The surface that this nanobody covers on its target, an Hpt domain-containing protein, is almost entirely helical. One stretch presents a row of glutamates beside a hydrophobic patch of leucine and phenylalanine. Another contributes an arginine followed by several small residues that leave the backbone accessible, and a pair of methionines lies at the edge.

Target sequence: MEKHTLNIENGLEMMGGDSELYCELIEEFLNTGDINIEELTNLAKTNNYEKAASKVHRIKGSSAAIGGERLQEICAQAEAIFRRKTDGDPIILLPEIDKRYKEFVAELKKALEKLK

Starting nanobody: DVQLQESGGGLVQAGGSLRLSCAASGSISDLWALGWWRQAPGKEREFVARIFVSGREALADSVKGRFTISIDSAENTLALQMNRLKPEDTAVYYCFAIDSGFYWGQGTQVTVSS

Modelled complex:
Amino acid sequence: MEKHTLNIENGLEMMGGDSELYCELIEEFLNTGDINIEELTNLAKTNNYEKAASKVHRIKGSSAAIGGERLQEICAQAEAIFRRKTDGDPIILLPEIDKRYKEFVAELKKALEKLK
Amino acid sequence: DVQLQESGGGLVQAGGSLRLSCAASGSISDLWALGWWRQAPGKEREFVARIFVSGREALADSVKGRFTISIDSAENTLALQMNRLKPEDTAVYYCFAIDSGFYWGQGTQVTVSS
């Protein structure tokens, strides 16, 4: 099953079709959802995995709520590693998280123009 | 999965006050947003208020200046303080929460008599 950078149809459906609420959630993500890759890298290097997991968990949840399936997917992988549920080096995932975040932000801005 | 339970509804005279509470099954600080909507008999549901865990809030124009939304971290609850209630505020009030999905409570009845 293909994952979308932004699945507007699913995001709107979760809001009961309320496009004003959906737009407000998008705006909140854009204002406060910024990924700090340097911070995540530092947390991983200092073995502060619990705090890193908490940060990626919030990004995973907020992106999922507004239809950001690809960002949700990579954040879920990183969270599993930070919580020690899977083996791996979470630092390897950070460039892909940053890439998908930037793609998601671009799609969110387009969606706001179309829905407002 | 987040479970939500509203409380604090009841019957109050116009001009009176009520405080609604919404208890969450997990830590509220782990959620993204919480809020309230309401539905009067025979009418469409109506947004009342929302608050992001970041603290940014919004209220519907019809309740601005009368209602206040807040998170009580110590009690792990969302609150809606309703002042200067009007008969038009009569409705079932529902708590909602957002994290990786949407979650809704069962609702609590608020009745404002003239």

Residues are numbered sequentially along each chain, not by an antibody scheme. All structures and effects on binding described here come from computation rather than experiment.

In the starting design, CDR1 sets W32 against target L25, E28, F29, S62, A65 and I66, while the backbones of binder S29 and L31 hydrogen-bond to target R58. In CDR2, R50 forms a salt bridge with target E24, F52 rests on target L25 and E28, and S54 and R56 make polar contacts with that same E28. CDR3 places I98 on target L25 and F102 on target M15. Each variant is made from the best design so far, the incumbent, and compared with it.

The first variant combines W to S at position 32 with R to N at position 56, and predicted affinity falls sharply. No reliable pose emerges, so the explanation is an inference from the old contacts: serine cannot cover the hydrophobic patch as tryptophan does, and neutral asparagine cannot form a salt bridge with target E28.

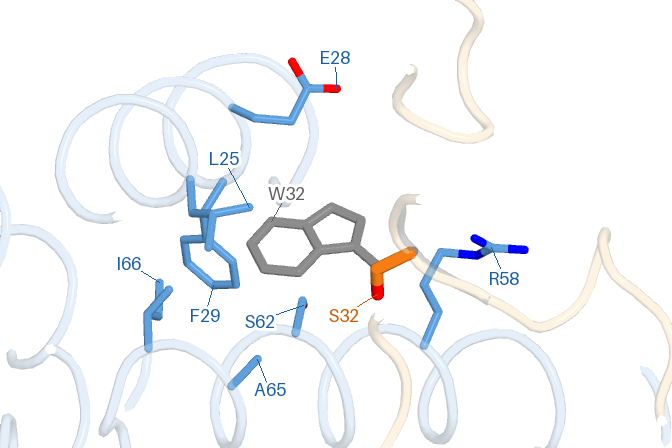
W to S at position 32, laid onto the earlier pose, with the old side chain gray, the new one orange and target residues, including L25, F29 and I66, blue. Only one of the repeated predictions is pictured each time, with dashes for its possible hydrogen bonds; the text follows the consensus of the predictions, so the two can differ.

With W to L at position 32 and F to W at position 52, predicted binding is much weaker. The binder's placement becomes uncertain. Both original rings touch target L25 and E28; leucine may fill too little space and tryptophan demand too much, but their effects cannot be separated.

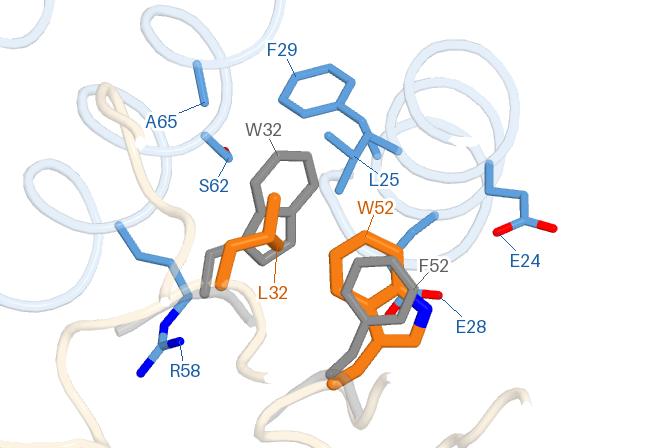
W to L at position 32 and F to W at position 52, laid onto the earlier pose near target L25, E28 and F29.

Pairing F to M at position 52 with R to Y at position 56 is expected to hurt. The new contacts cannot be assigned with confidence. Plausibly, the binder misses the flat ring on target L25, the positive charge beside target E28, or both.

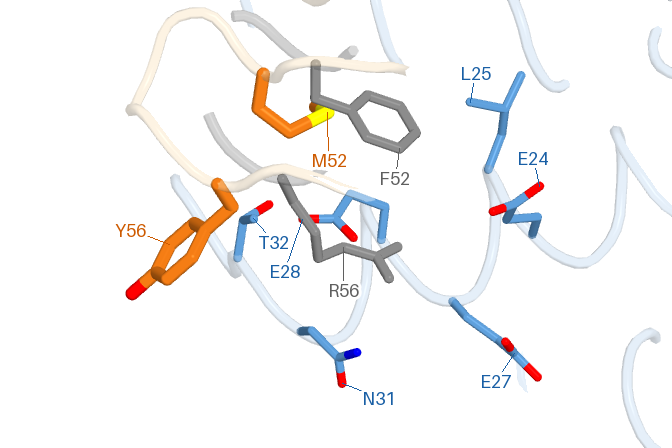
F to M at position 52 and R to Y at position 56, near target E24, L25 and E28.

S to H at position 54, alone, lowers predicted affinity. Serine's small hydroxyl hydrogen-bonds to target E28. The bulkier imidazole may be unable to reproduce that geometry, though there is no dependable pose to confirm it.

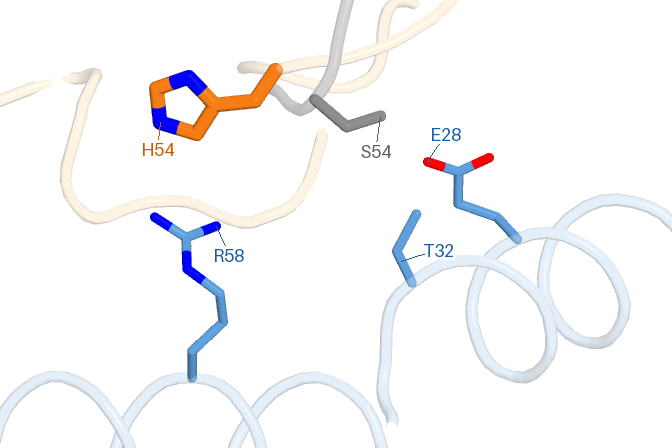
S to H at position 54, with target E28, T32 and R58.

I to L at position 98 is predicted to impair binding. Isoleucine lies against target L25, and where leucine would sit is unresolved. Since these isomers differ only in branching, shape probably matters here as well as hydrophobicity.

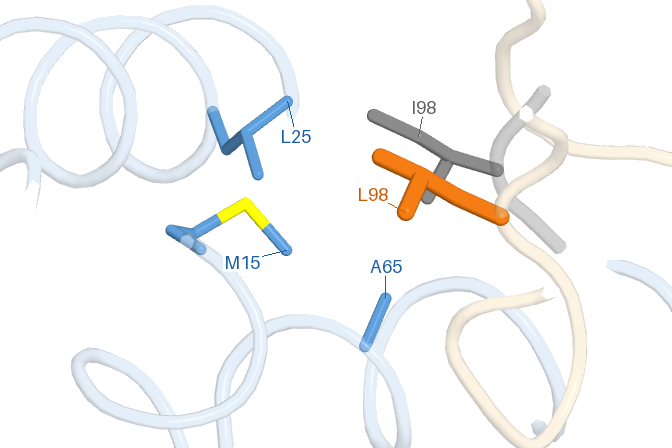
I to L at position 98, with target M15, L25 and A65.

W to F at position 32 with V to N at position 53 leaves predicted affinity about the same. Phenylalanine retains target L25, E28, F29 and S62 but no longer reaches A65 or I66, while either residue at binder position 53 only grazes target R58. Binder L31 loses its hydrogen bond to target R58, and binder D99 gains a backbone bond to target A65. A six-membered aromatic ring seems able to do much of tryptophan's work.

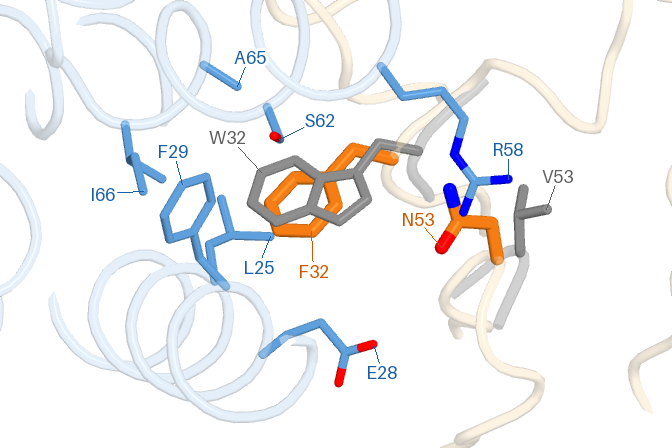
W to F at position 32 and V to N at position 53, near target L25, F29 and R58.

When S to D at position 29 accompanies W to F at position 32, predicted binding is essentially unchanged. Aspartate keeps the backbone hydrogen bond to target R58 without adding a salt bridge. Phenylalanine again covers less of the patch, and the bond from binder L31 again disappears.

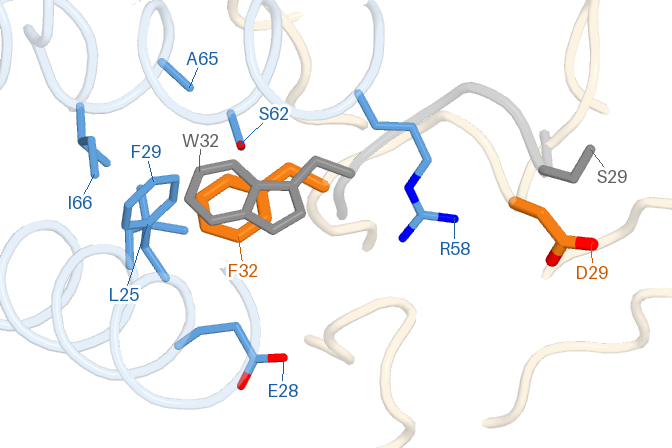
S to D at position 29 and W to F at position 32, near target F29, R58 and S62.

Predicted affinity falls with D to T at position 30. The aspartate only brushes target H57 and R58, and the variant cannot be placed reliably, so direct contacts do not explain the loss.

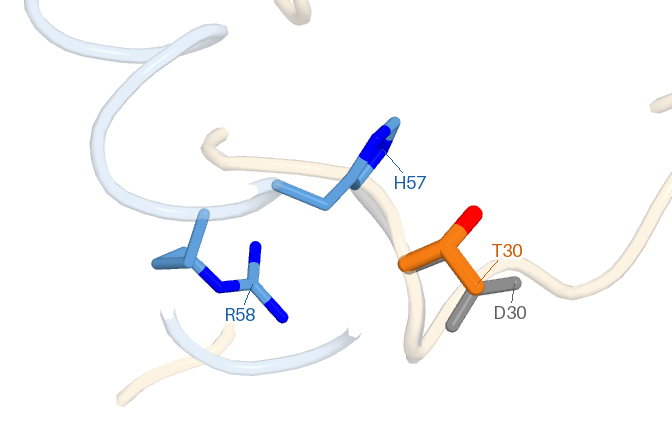
D to T at position 30, with target H57 and R58.

W to H at position 32 plus F to I at position 102 is expected to hurt badly. No trustworthy pose remains. Histidine is smaller and more polar than tryptophan and probably suits the hydrophobic patch poorly, although removing the ring that meets target M15 could contribute.

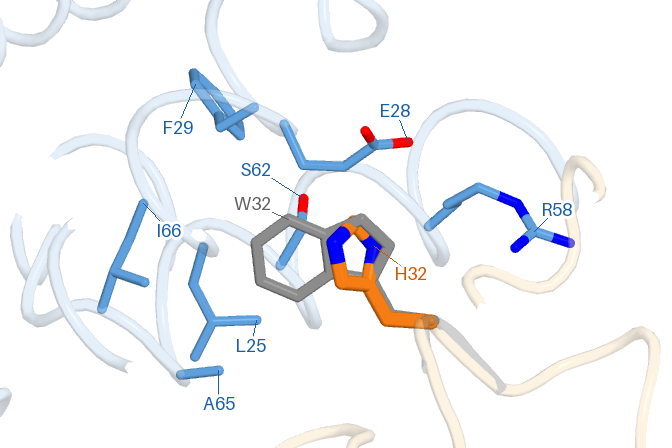
W to H at position 32, laid onto the earlier pose near target L25, F29 and I66.

For D to S at position 30 with S to P at position 100, predicted binding is weaker. Both original residues touch the target only lightly, the serine near G61, A64 and A65, and the new arrangement is uncertain. Proline may constrain CDR3 unfavorably, but replacing binder D30 has already carried a cost on its own.

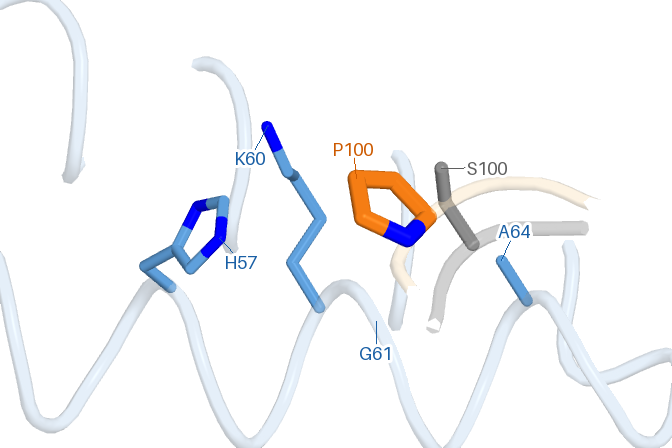
S to P at position 100, with target H57, K60, G61 and A64.

With A to R at position 58, predicted affinity rises sharply. Alanine at this CDR2 position makes no lasting contact, whereas arginine lies against target E20 and E24 and forms salt bridges with both. Its length and positive charge apparently engage an underused part of the acidic row. This variant replaces the starting design as the incumbent, so each chain now has its own R58.

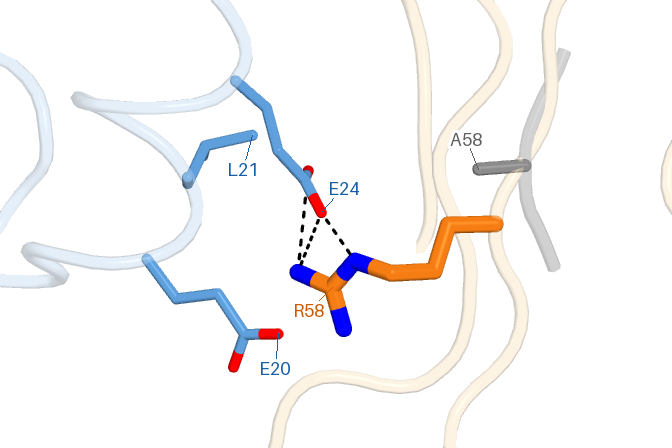
A to R at binder position 58, with target E20, L21 and E24.

R to K at position 56 with F to I at position 102 makes little difference to predicted binding. Lysine preserves the salt bridge to target E28 and also leans on that residue, while isoleucine meets target M14 and M15 just as the incumbent's phenylalanine does. This tolerance suggests that histidine at position 32 is the main problem in its earlier pairing with this isoleucine. Neither mutation is kept.

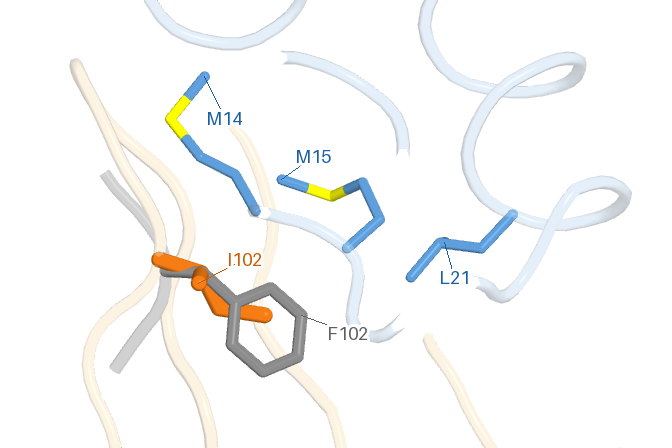
F to I at position 102, with target M14, M15 and L21.

Together, D to F at position 99 and F to R at position 102 are predicted to improve binding. The aspartate scarcely reaches target G61 and A65, but phenylalanine spreads over target H57, R58 and G61. Arginine maintains contact with target M15 and adds hydrogen bonds to the backbone of M14 and M15. Either mutation could account for the gain, and both join the incumbent.

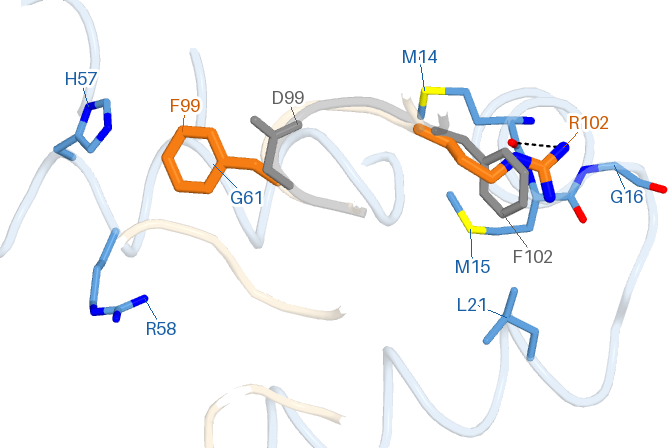
D to F at position 99 and F to R at position 102, near target M14, M15, H57, R58 and G61.

S to L at position 29 with S to G at position 100 is expected to help. Leucine makes the same backbone hydrogen bond to target R58 as serine. At position 100, glancing contacts give way to a hydrogen bond between the binder's backbone and that of target G61. A closer fit of the backbones is a plausible cause, though neither mutation is tested alone. Both are carried forward.

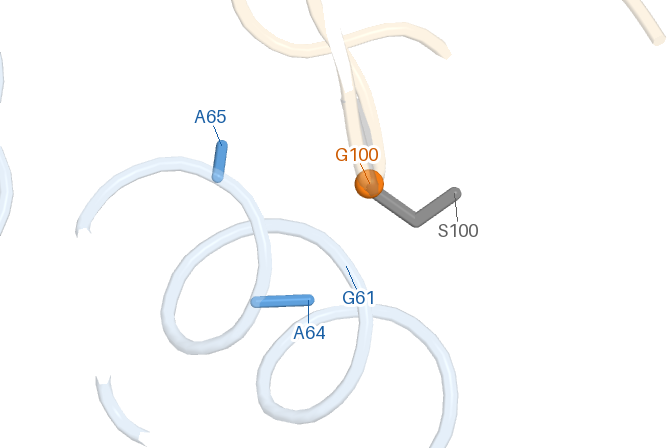
S to G at position 100, with target G61, A64 and A65.

After F to K at position 52, predicted affinity is far lower. The ring on target L25 and E28 is gone, and no convincing pose is found. Despite the nearby glutamates, this position seems to need a hydrophobic face more than a positive charge.

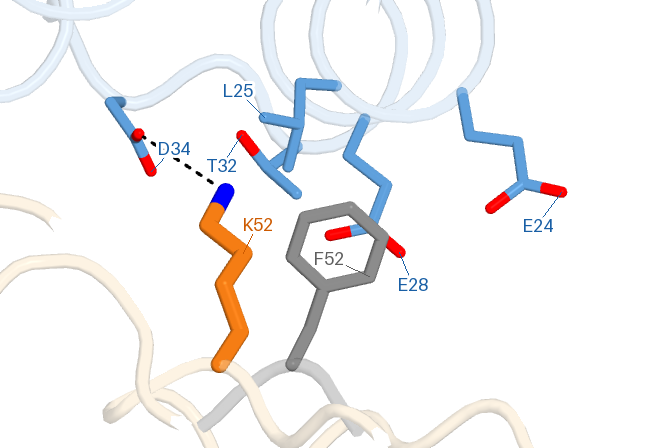
F to K at position 52, near target E24, L25 and E28.

Predicted affinity holds about level with D to Q at position 30 and G to L at position 100. Glutamine, like aspartate, only skims target R58. Leucine keeps the backbone bond to target G61 and rests against K60 and G61, so that bond does not require glycine. The incumbent stays.

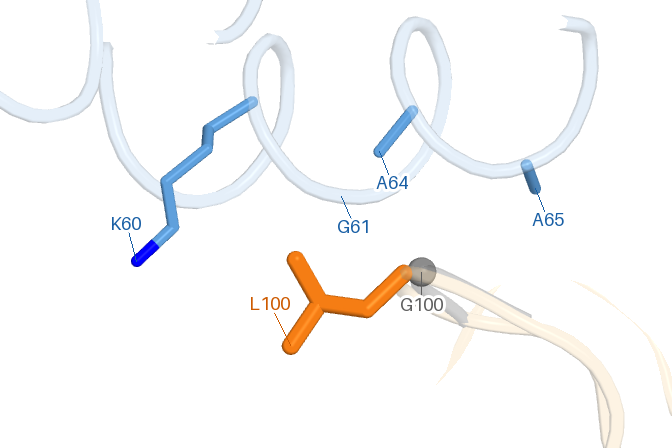
G to L at position 100, with target K60, G61, A64 and A65.

L to D at position 29 with R to F at position 102 weakens predicted binding. The backbone bond to target R58 shifts from binder position 29 to D30. Phenylalanine touches target M14 and M15 but lacks arginine's hydrogen bond to the M15 backbone, and binder framework residue W37 loses its contact with target D18. Either mutation may be responsible.

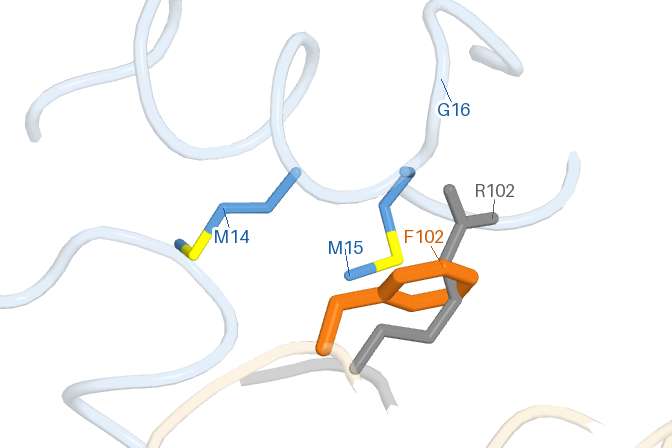
R to F at position 102, with target M14, M15 and G16.

Combining L to D at position 29 with F to Y at position 52 gives lower predicted affinity. Tyrosine keeps target L25 and E28 and adds packing and a hydrogen bond with E24, while binder D30 and I98 gain contacts with target H57 and L21, respectively. However, binder residues 29 and 99 lose their hold on target R58, binder R58 stops packing against target E20, and binder W37 leaves target D18. These losses apparently outweigh the gains.

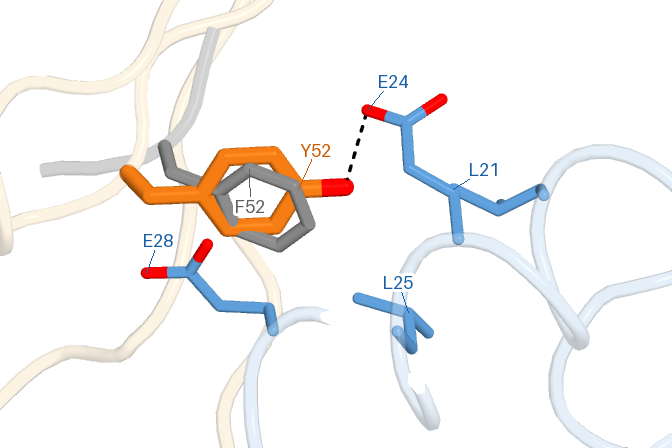
F to Y at position 52, with target L21, E24, L25 and E28.

W to F at position 32 with G to E at position 100 is predicted to impair binding. Phenylalanine gives up target A65 and I66, and glutamate loses the backbone bond to target G61. Binder F52 gains contact with target E24, but binder L29 and F99 lose their interactions with target R58, as does binder W37 with target D18. Since phenylalanine is tolerated in earlier pairs, glutamate is the likelier cause, although the background now differs.

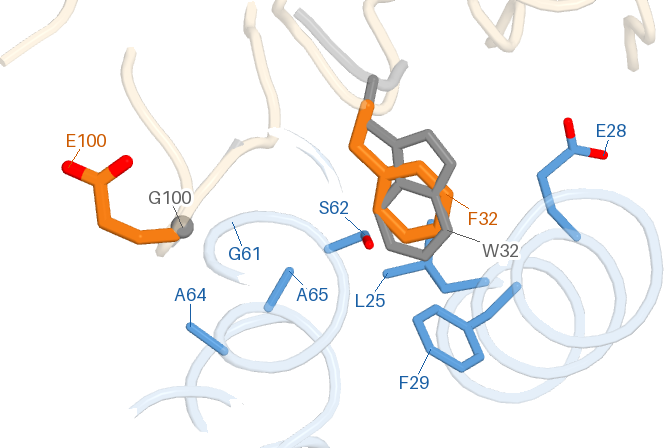
W to F at position 32 and G to E at position 100, near target L25, F29, G61 and A65.

The best design overall carries S to L at position 29, A to R at position 58, D to F at position 99, S to G at position 100 and F to R at position 102. Its predicted binding is much stronger than that of the starting nanobody, and its interface is modelled with confidence.

Final sequence: DVQLQESGGGLVQAGGSLRLSCAASGSILDLWALGWWRQAPGKEREFVARIFVSGRERLADSVKGRFTISIDSAENTLALQMNRLKPEDTAVYYCFAIFGGRYWGQGTQVTVSS

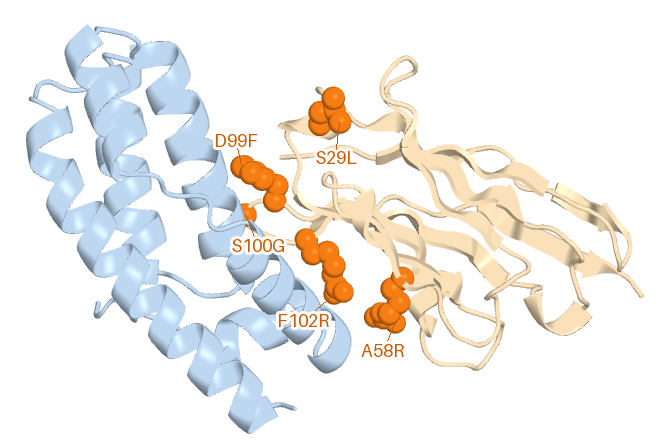
The whole final complex, with the target pale blue, the binder pale orange and side chains that differ from the start as orange spheres.

Against this target, the predictions favor a hydrophobic center made of binder W32, F52 and I98 around target L25, with phenylalanine a tolerable substitute at position 32 in some combinations. Beside it, they favor positive side chains at binder positions 50, 56 and 58, along with the small hydroxyl of S54, facing target E20, E24 and E28. Arginine at position 58 gives the clearest single gain in predicted affinity, and lysine appears acceptable at 56.

Around the edges, the favored design bonds its backbone to target R58 through positions 29 and 31, and to target G61 through glycine or leucine at 100. It also lays F99 across target H57, R58 and G61 and directs R102 toward the backbone of target M15, though the evidence for these choices comes from paired mutations.

The predictions argue against lysine at binder position 52, histidine at 54, leucine at 98 and threonine at 30. With less certainty, because each comes with a second mutation, they also disfavor serine, leucine or histidine at 32, proline or glutamate at 100, and aspartate in place of leucine at 29.